# Fitting an antibody to the helices of a bacteriocin immunity protein

A helical surface that mixes charged, polar and oily side chains poses a chemical problem: a binder must cover the oily patches without stranding polar groups away from water. Here that surface belongs to a bacteriocin immunity protein from Companilactobacillus, and the binder is an antibody Fv. All structures and outcomes come from a structure prediction model, and none has been tested experimentally.

Target sequence: MNEVISSVNTLLGEFNSTFSDSAIEMEIKKKISKAYISINKLESTKEKYNEIPHALIPLDDFLMQAAVSKKYHFSPEQDRIIKEYKHAYSKSHSGSLGAVLNAAALFHP

Starting antibody: VH: QVQLVQSGAEVKKPGSSVKVSCKASGGTFSVSTISWVRQAPGQGLEWMGGIRIRSGTTNYAQKFQGRVTITADESTSTAYMELSSLRSEDTAVYYCARVVELRSAFNFWGQGTLVTVSS VL: DIVMTQSPDSLAVSLGERATINCKSSQSLLSDLNEQDLLAWYQQKPGQPPKLLIYWASFRDSGVPDRFSGSGSGTDFTLTISSLQAEDVAVYYCQQNVQSPSTFGQGTKVEIK

Structure prediction before any mutation:
Amino acid sequence: MNEVISSVNTLLGEFNSTFSDSAIEMEIKKKISKAYISINKLESTKEKYNEIPHALIPLDDFLMQAAVSKKYHFSPEQDRIIKEYKHAYSKSHSGSLGAVLNAAALFHP
Amino acid sequence: QVQLVQSGAEVKKPGSSVKVSCKASGGTFSVSTISWVRQAPGQGLEWMGGIRIRSGTTNYAQKFQGRVTITADESTSTAYMELSSLRSEDTAVYYCARVVELRSAFNFWGQGTLVTVSS
Amino acid sequence: DIVMTQSPDSLAVSLGERATINCKSSQSLLSDLNEQDLLAWYQQKPGQPPKLLIYWASFRDSGVPDRFSGSGSGTDFTLTISSLQAEDVAVYYCQQNVQSPSTFGQGTKVEIK
Repeated sequence: MNEVISSVNTLLGEFNSTFSDSAIEMEIKKKISKAYISINKLESTKEKYNEIPHALIPLDDFLMQAAVSKKYHFSPEQDRIIKEYKHAYSKSHSGSLGAVLNAAALFHP
Repeated sequence: QVQLVQSGAEVKKPGSSVKVSCKASGGTFSVSTISWVRQAPGQGLEWMGGIRIRSGTTNYAQKFQGRVTITADESTSTAYMELSSLRSEDTAVYYCARVVELRSAFNFWGQGTLVTVSS
Repeated sequence: DIVMTQSPDSLAVSLGERATINCKSSQSLLSDLNEQDLLAWYQQKPGQPPKLLIYWASFRDSGVPDRFSGSGSGTDFTLTISSLQAEDVAVYYCQQNVQSPSTFGQGTKVEIK
């Protein structure tokens, strides 16, 4: 559990660092911050771990809408980071919840 | 397992320059921001400046503007801080630190490099 | 520049007792982007680099013991060590990173009484 939380936190930090100050990039950074707070405000390792899929939904939805509407073009590095953080929690949450949140429709435009 | 390893201690004469290296390992260097912080003997921490590796953008404290140059080499995952026109009051331990921009905090620090400026 | 002022400069506390360190900024540290105060606390022991304890005023870094807590908002912040241990003898610094240049408080030395 701690390794997954650490990996997600690291990847969200790296993801944040790839964005500059355009209006849409600032919105993405706000979504990253909110996901980060939702996970890390919780006290126990178990609570943080269980929150990861739910905390990431608003961010993932915004990223998908930005890509589908062509409002933002993600770099190869940004695409890699998205894939990596989704893999990090999908592997650890491989039950029905993890399968639902890892739906391919989010990243197959 | 982010690690920052700095170059060794240096003894310098007034008026000369020093260039301290900071080699990063672990994590992704290109998405890092590296800051430099110094600490004179028995004194507090003083931010000197930093570099955002991805853009190459530098920012310096006004006190050091014109004397400090911060650079990076992505091929070697190494950041550099050069301080010119050294004075005895520049005697300090110089730290590099990795900035986590999301947290706005310095979560990994190099071991420090003592620079002694004496005649 | 944002001036960071710590109080007290030094503090002697008995083992197991509460230590309280205050940090005051000359301007608000609230970030609109993060909706958090961009205030960090560091511990530094002799001969060592600083170690991050608290970010965003109240978020504990990974591996930091629960006896360390941060509080406050805007311009007034507090680091509390709820039950001082021998290994907590160090100098503590607050830092703002809401605007350039990033600035540190002058430090607070914590000792065993």

Numbering runs sequentially along each chain. Antibody residues are marked heavy or light, and all others belong to the target. Each round modifies the running best, initially the starting antibody, and is compared with it.

## The heavy loops and their neighbors

The first round, heavy p.Glu101Thr in CDR-H3, is predicted to be harmful. Both side chains only graze target Asn16 and Ser17. Elsewhere, heavy Arg52 loses its hydrogen bond to the Ser17 backbone, while light Tyr55 gains one to Tyr36. The cost may therefore be indirect, and the glutamate stays.

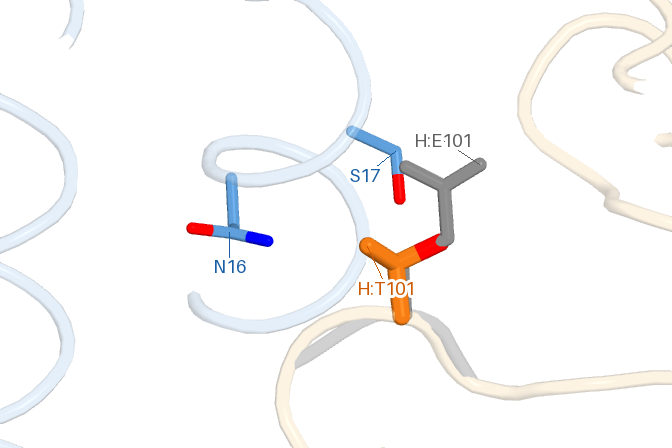
Heavy p.Glu101Thr beside target Asn16 and Ser17, with the old side chain gray, the new one orange and target residues blue. These views use one predicted model apiece and draw its polar contacts as dashes; the text follows the consensus of the predictions, so the two can differ.

Heavy p.Ser30Asn, in CDR-H1, is predicted to be harmless. Serine hydrogen-bonds to target Glu77, whereas asparagine merely brushes it. That bond seems to be worth little, perhaps because water can replace it. With nothing gained, the swap is dropped.

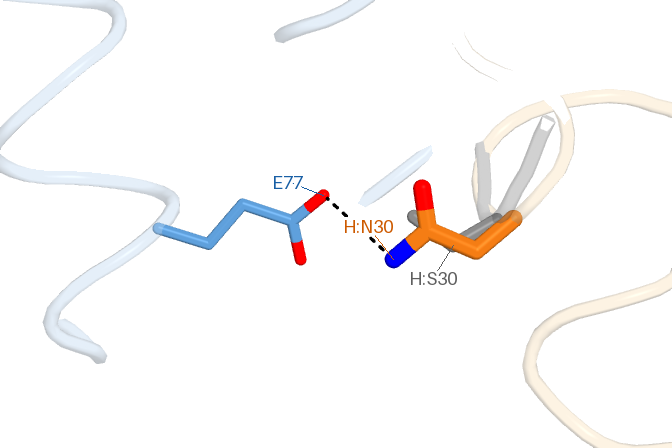
Heavy p.Ser30Asn beside target Glu77.

Next comes heavy p.Arg52Gly + heavy p.Leu102Val + light p.Trp56Tyr, which is predicted to be harmful and is discarded. Glycine in CDR-H2 gives up arginine's hydrogen bonds to the backbone of target Ser17 and Phe19. Valine in CDR-H3 keeps Gly13, Asn16 and Tyr36 but falls short of Ile32 and Ser33. Tyrosine in CDR-L2 holds Ile37 but loses Tyr36. Every swap shrinks a contacting side chain, so none can be singled out.

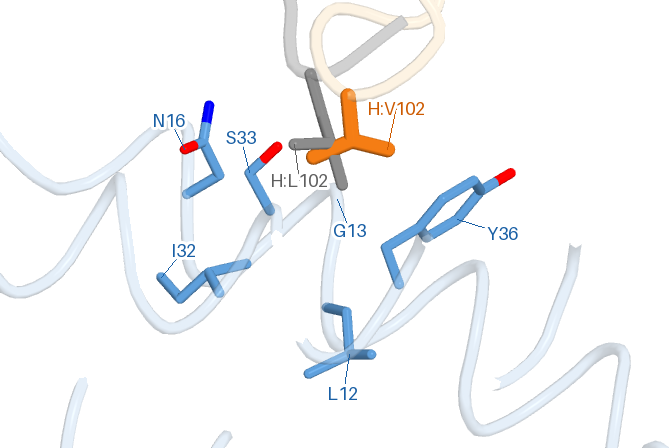
Heavy p.Leu102Val among target Leu12, Gly13, Asn16, Ile32, Ser33 and Tyr36.

## The second loop of each chain

Heavy p.Arg54Ile, in CDR-H2, is predicted to be helpful. Arginine lies against target Thr18 and forms a salt bridge with Glu77; isoleucine keeps only the Thr18 contact. A salt bridge must repay the cost of stripping water from its charges, and a compact nonpolar group against threonine's methyl may be the better bargain. This becomes the running best.

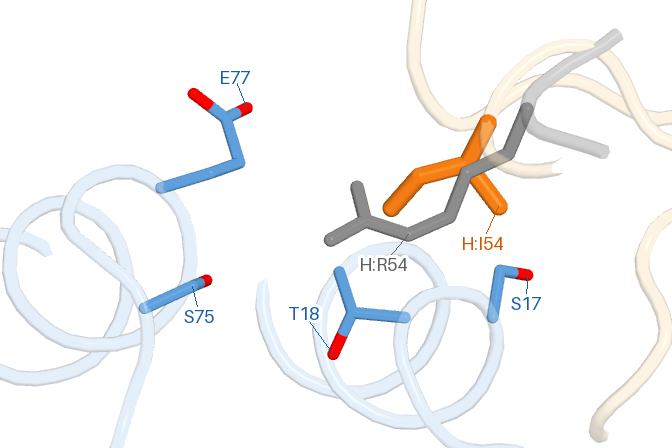
Heavy p.Arg54Ile near target Ser17, Thr18 and Glu77.

In CDR-L2, light p.Phe59Trp is predicted to be helpful and is carried forward. In the running best, phenylalanine rests on target Asn40 and Lys41. Tryptophan extends to Ile37 as well, and light Tyr55 gains a hydrogen bond to Tyr36. The broader ring plausibly covers more of this helix face.

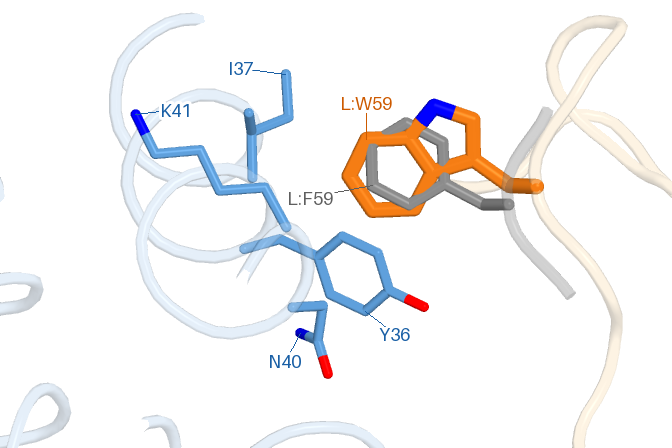
Light p.Phe59Trp beside target Tyr36, Ile37, Asn40 and Lys41.

Back in CDR-H2, heavy p.Arg52His is predicted to be harmful. Histidine preserves the hydrogen bond to the target Ser17 backbone but loses the one to Phe19. Heavy Val31 picks up a backbone bond to Ser17, while heavy Arg103 and light Tyr55 stop pressing against Tyr36. Arginine, which stays, probably suits this spot because its long arm ends in several hydrogen-bond donors.

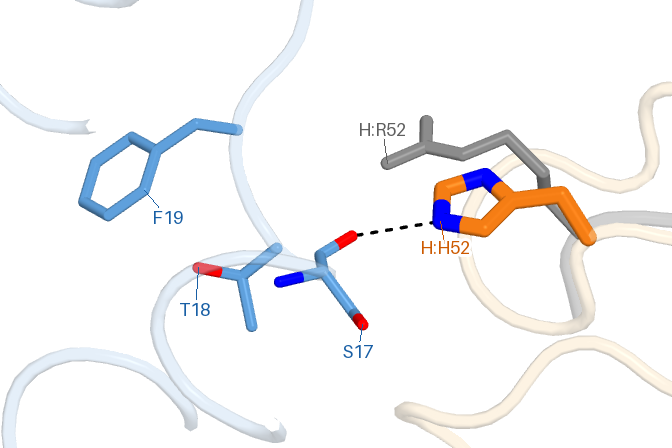
Heavy p.Arg52His beside target Ser17, Thr18 and Phe19.

## The first and third loops

The combination heavy p.Ser30Arg + heavy p.Val31Leu + heavy p.Val100Arg is predicted to be harmless. Heavy Arg30 turns a faint contact with target Glu77 into a salt bridge. Heavy Leu31 keeps valine's contact with Glu14, loses Glu77 and bonds to Ser17 through its backbone. Heavy Arg100 skims Thr10, where valine had no lasting partner. Meanwhile heavy Glu101 slips off Ser17 and heavy Arg103 off Tyr36. Gains and losses may cancel, and the running best stands.

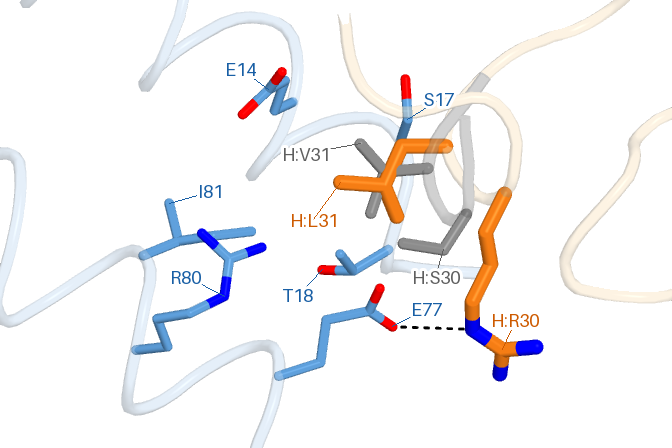
Heavy p.Val31Leu + heavy p.Ser30Arg near target Glu14, Ser17, Thr18 and Glu77.

Heavy p.Val31Ile + light p.Leu33Thr + light p.Trp56Gln is predicted to be very harmful. The model can no longer place the antibody reliably, so the new contacts are unknown. Previously, heavy Val31 met target Glu14 and Glu77, light Leu33 in CDR-L1 lay across Met26, Lys29 and Lys30, and light Trp56 covered Tyr36 and Ile37. Making both light-chain positions polar may be too much, though no swap is isolated. All are dropped.

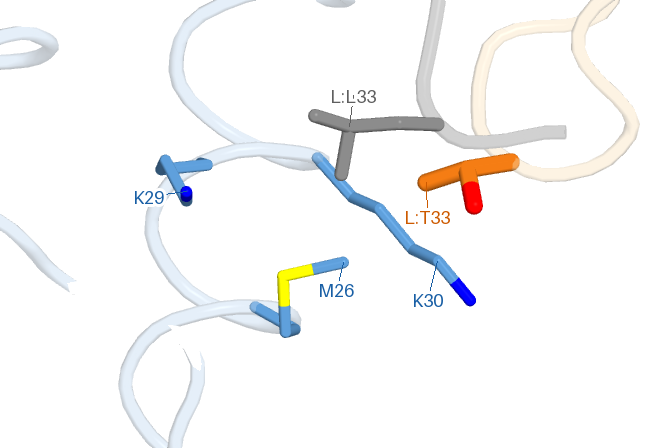
Light p.Leu33Thr, laid onto the earlier design's pose, beside target Met26, Lys29 and Lys30.

On its own, heavy p.Leu102Phe is predicted to be harmful. Leucine nestles among target Leu12, Gly13, Asn16, Ile32, Ser33 and Tyr36, where glycine's missing side chain leaves room between the helices. Phenylalanine keeps these contacts except Leu12, and its CDR-H3 neighbors lose Ser17 and Tyr36. A flat ring apparently fits this hollow less well than branched leucine, which is retained.

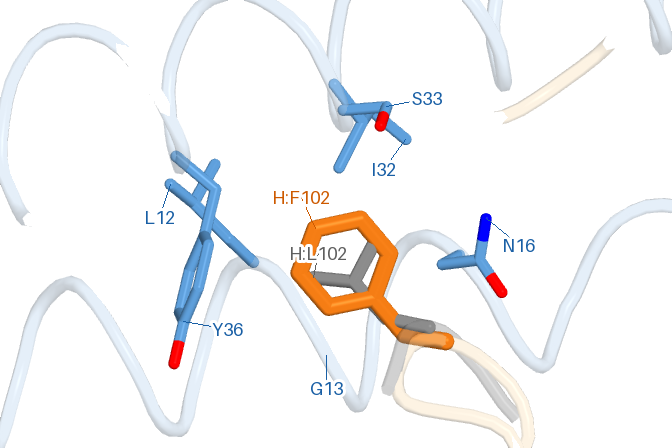
Heavy p.Leu102Phe among target Leu12, Gly13, Asn16, Ile32, Ser33 and Tyr36.

The round with heavy p.Arg98Leu + heavy p.Leu102Gly + light p.Leu33Phe is predicted to be very harmful and is discarded. No dependable binding arrangement emerges. Heavy Arg98 in CDR-H3 had only grazed target Glu14, whereas heavy Leu102 filled the hollow and light Leu33 covered the Met26 patch. Emptying the hollow is a likely cause, but the other swaps could contribute.

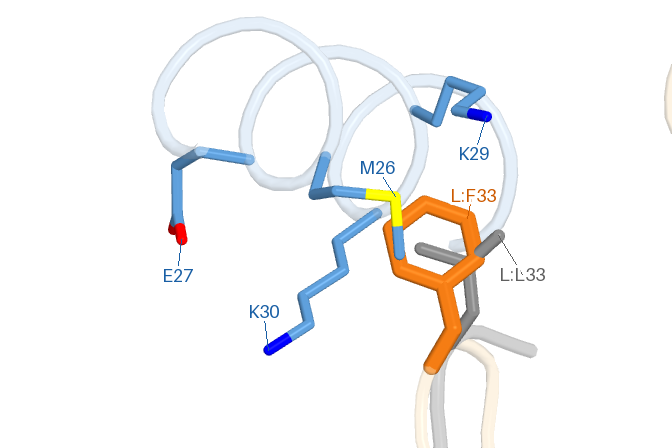
Light p.Leu33Phe, laid onto the earlier design's pose, near target Met26, Lys29 and Lys30.

Trimming CDR-L1 with light p.Leu38Ala is predicted to be harmless. Neither side chain makes lasting contact with the target, which may explain the tolerance. The hydrogen bond from light Asn34 to Ser33 and the contact of heavy Glu101 with Ser17 disappear at no evident cost. The swap is not kept.

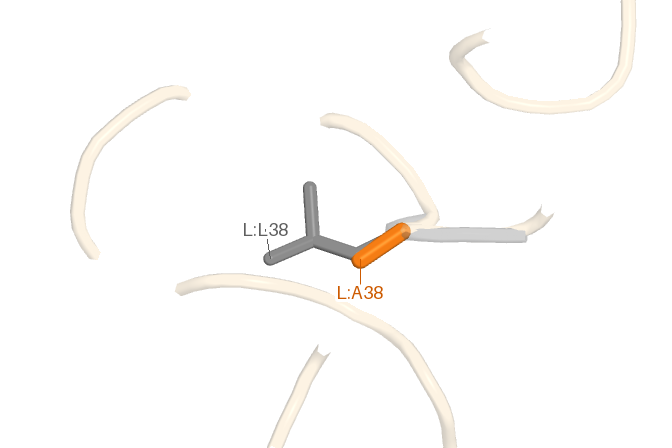
Light p.Leu38Ala, with no target residue close enough to draw.

Heavy p.Val31Leu + heavy p.Ser32Phe + heavy p.Arg103Leu is predicted to be helpful. Heavy Leu31 meets target Glu14 and Glu77 as valine did, and heavy Phe32, like serine, stays largely clear of the target. Heavy Leu103 replaces arginine against Tyr36, and heavy Glu101 loses Ser17. These contacts do not explain the gain. Removing a charge beside the tyrosine ring or steadying CDR-H1 might help, but the credit belongs to the set, which becomes the running best.

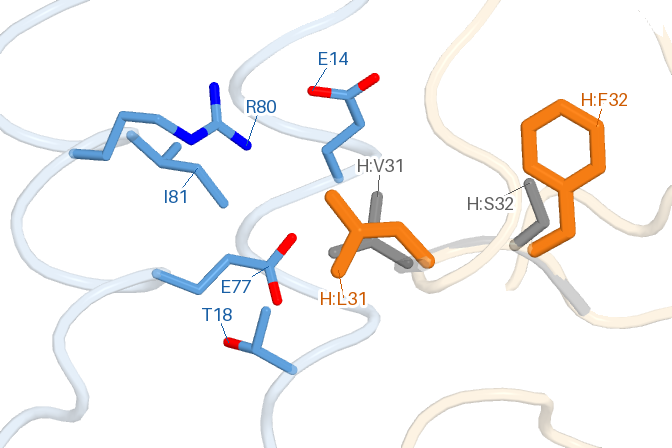
Heavy p.Val31Leu + heavy p.Ser32Phe near target Glu14, Thr18 and Glu77.

## The light-chain rim and the central hollow

Light p.Trp56Phe is predicted to be harmless. Tryptophan covers target Tyr36 and Ile37, while phenylalanine only brushes Ile37. Light Trp59 now reaches Tyr36, so the neighboring ring may compensate. The running best is unchanged.

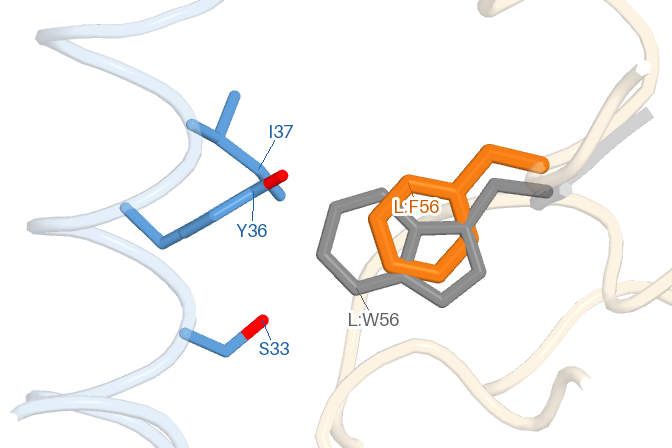
Light p.Trp56Phe beside target Ser33, Tyr36 and Ile37.

With light p.Leu33Val, the change is predicted to be harmless. Valine meets target Met26, Lys29 and Lys30 just as leucine does. Lysine's hydrocarbon stem can serve as a nonpolar surface, and the shorter side chain seems sufficient to reach it. Leucine stays.

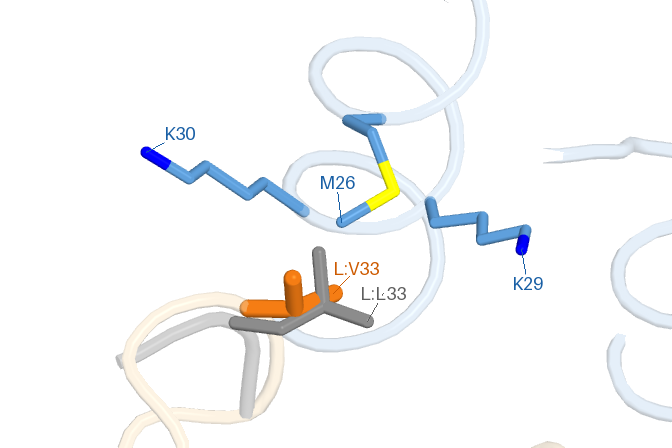
Light p.Leu33Val against target Met26, Lys29 and Lys30.

At the same position, light p.Leu33His is predicted to be harmless and is not adopted. Histidine keeps leucine's contacts and adds a hydrogen bond to the target Lys30 backbone, while light Asn34 loses its bond to Ser33. One bond may offset the other, and the patch appears to accept a polar ring.

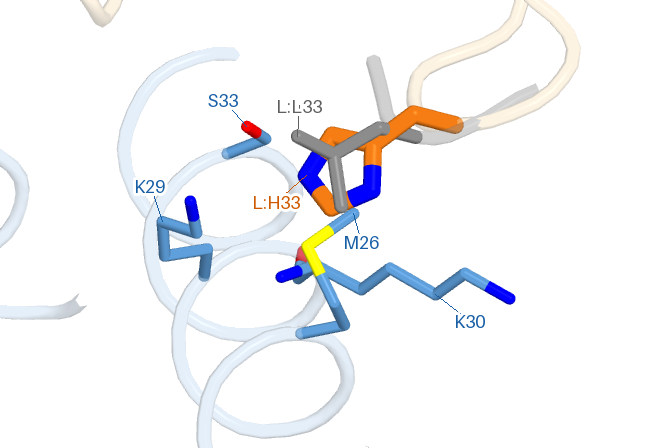
Light p.Leu33His near target Met26, Lys29, Lys30 and Ser33.

Heavy p.Leu102Ser + heavy p.Leu103Gly + light p.Asp32Glu is predicted to be very harmful, and the model finds no trustworthy placement. The heavy-chain swaps remove the leucines that filled the hollow and leaned on target Tyr36, while light Asp32 in CDR-L1 had only skimmed Lys30. Losing the nonpolar tip of CDR-H3 is the likeliest explanation, though it is not tested separately. The set is discarded.

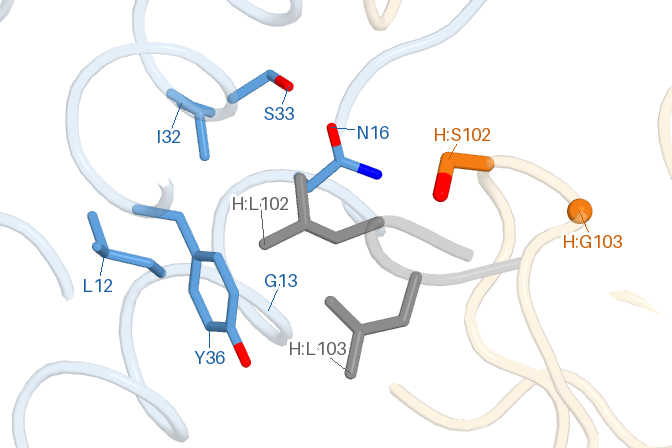
Heavy p.Leu102Ser + heavy p.Leu103Gly, laid onto the earlier design's pose, near target Leu12, Gly13, Asn16, Ile32, Ser33 and Tyr36.

## The whole interface

The best design overall carries heavy p.Val31Leu + heavy p.Ser32Phe + heavy p.Arg54Ile + heavy p.Arg103Leu + light p.Phe59Trp. It is predicted to be far better than the start, and its interface is modelled with confidence.

Final antibody: VH: QVQLVQSGAEVKKPGSSVKVSCKASGGTFSLFTISWVRQAPGQGLEWMGGIRIISGTTNYAQKFQGRVTITADESTSTAYMELSSLRSEDTAVYYCARVVELLSAFNFWGQGTLVTVSS VL: DIVMTQSPDSLAVSLGERATINCKSSQSLLSDLNEQDLLAWYQQKPGQPPKLLIYWASWRDSGVPDRFSGSGSGTDFTLTISSLQAEDVAVYYCQQNVQSPSTFGQGTKVEIK

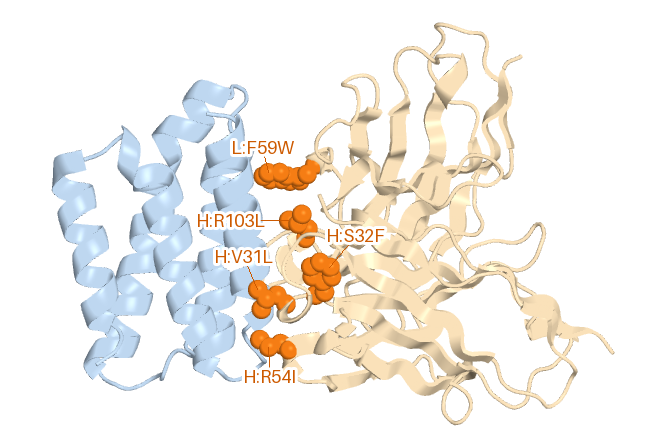
The final complex, with the target pale blue, the antibody pale orange and side chains that differ from the start as orange spheres.

The predictions favor leucine at heavy 102, in the hollow between target Gly13, Ile32 and Tyr36, and arginine at heavy 52, reaching the backbone of Ser17 and Phe19. Around these anchors they favor isoleucine at heavy 54 against Thr18, tryptophan at light 59 over Ile37, Asn40 and Lys41, and an aromatic ring at light 56. Leucines at heavy 31 and 103 with phenylalanine at heavy 32 are supported only as a set. Light 33 accepts leucine, valine or histidine about equally.

The predictions argue against an aromatic ring at heavy 102, a shorter side chain at heavy 52 and threonine in place of heavy Glu101. Shrinking heavy 102 looks risky too, although it is only tried in combinations. Salt bridges to target Glu77 show no predicted advantage: this surface seems to prefer well-fitted nonpolar cover, with backbone hydrogen bonds at its edge.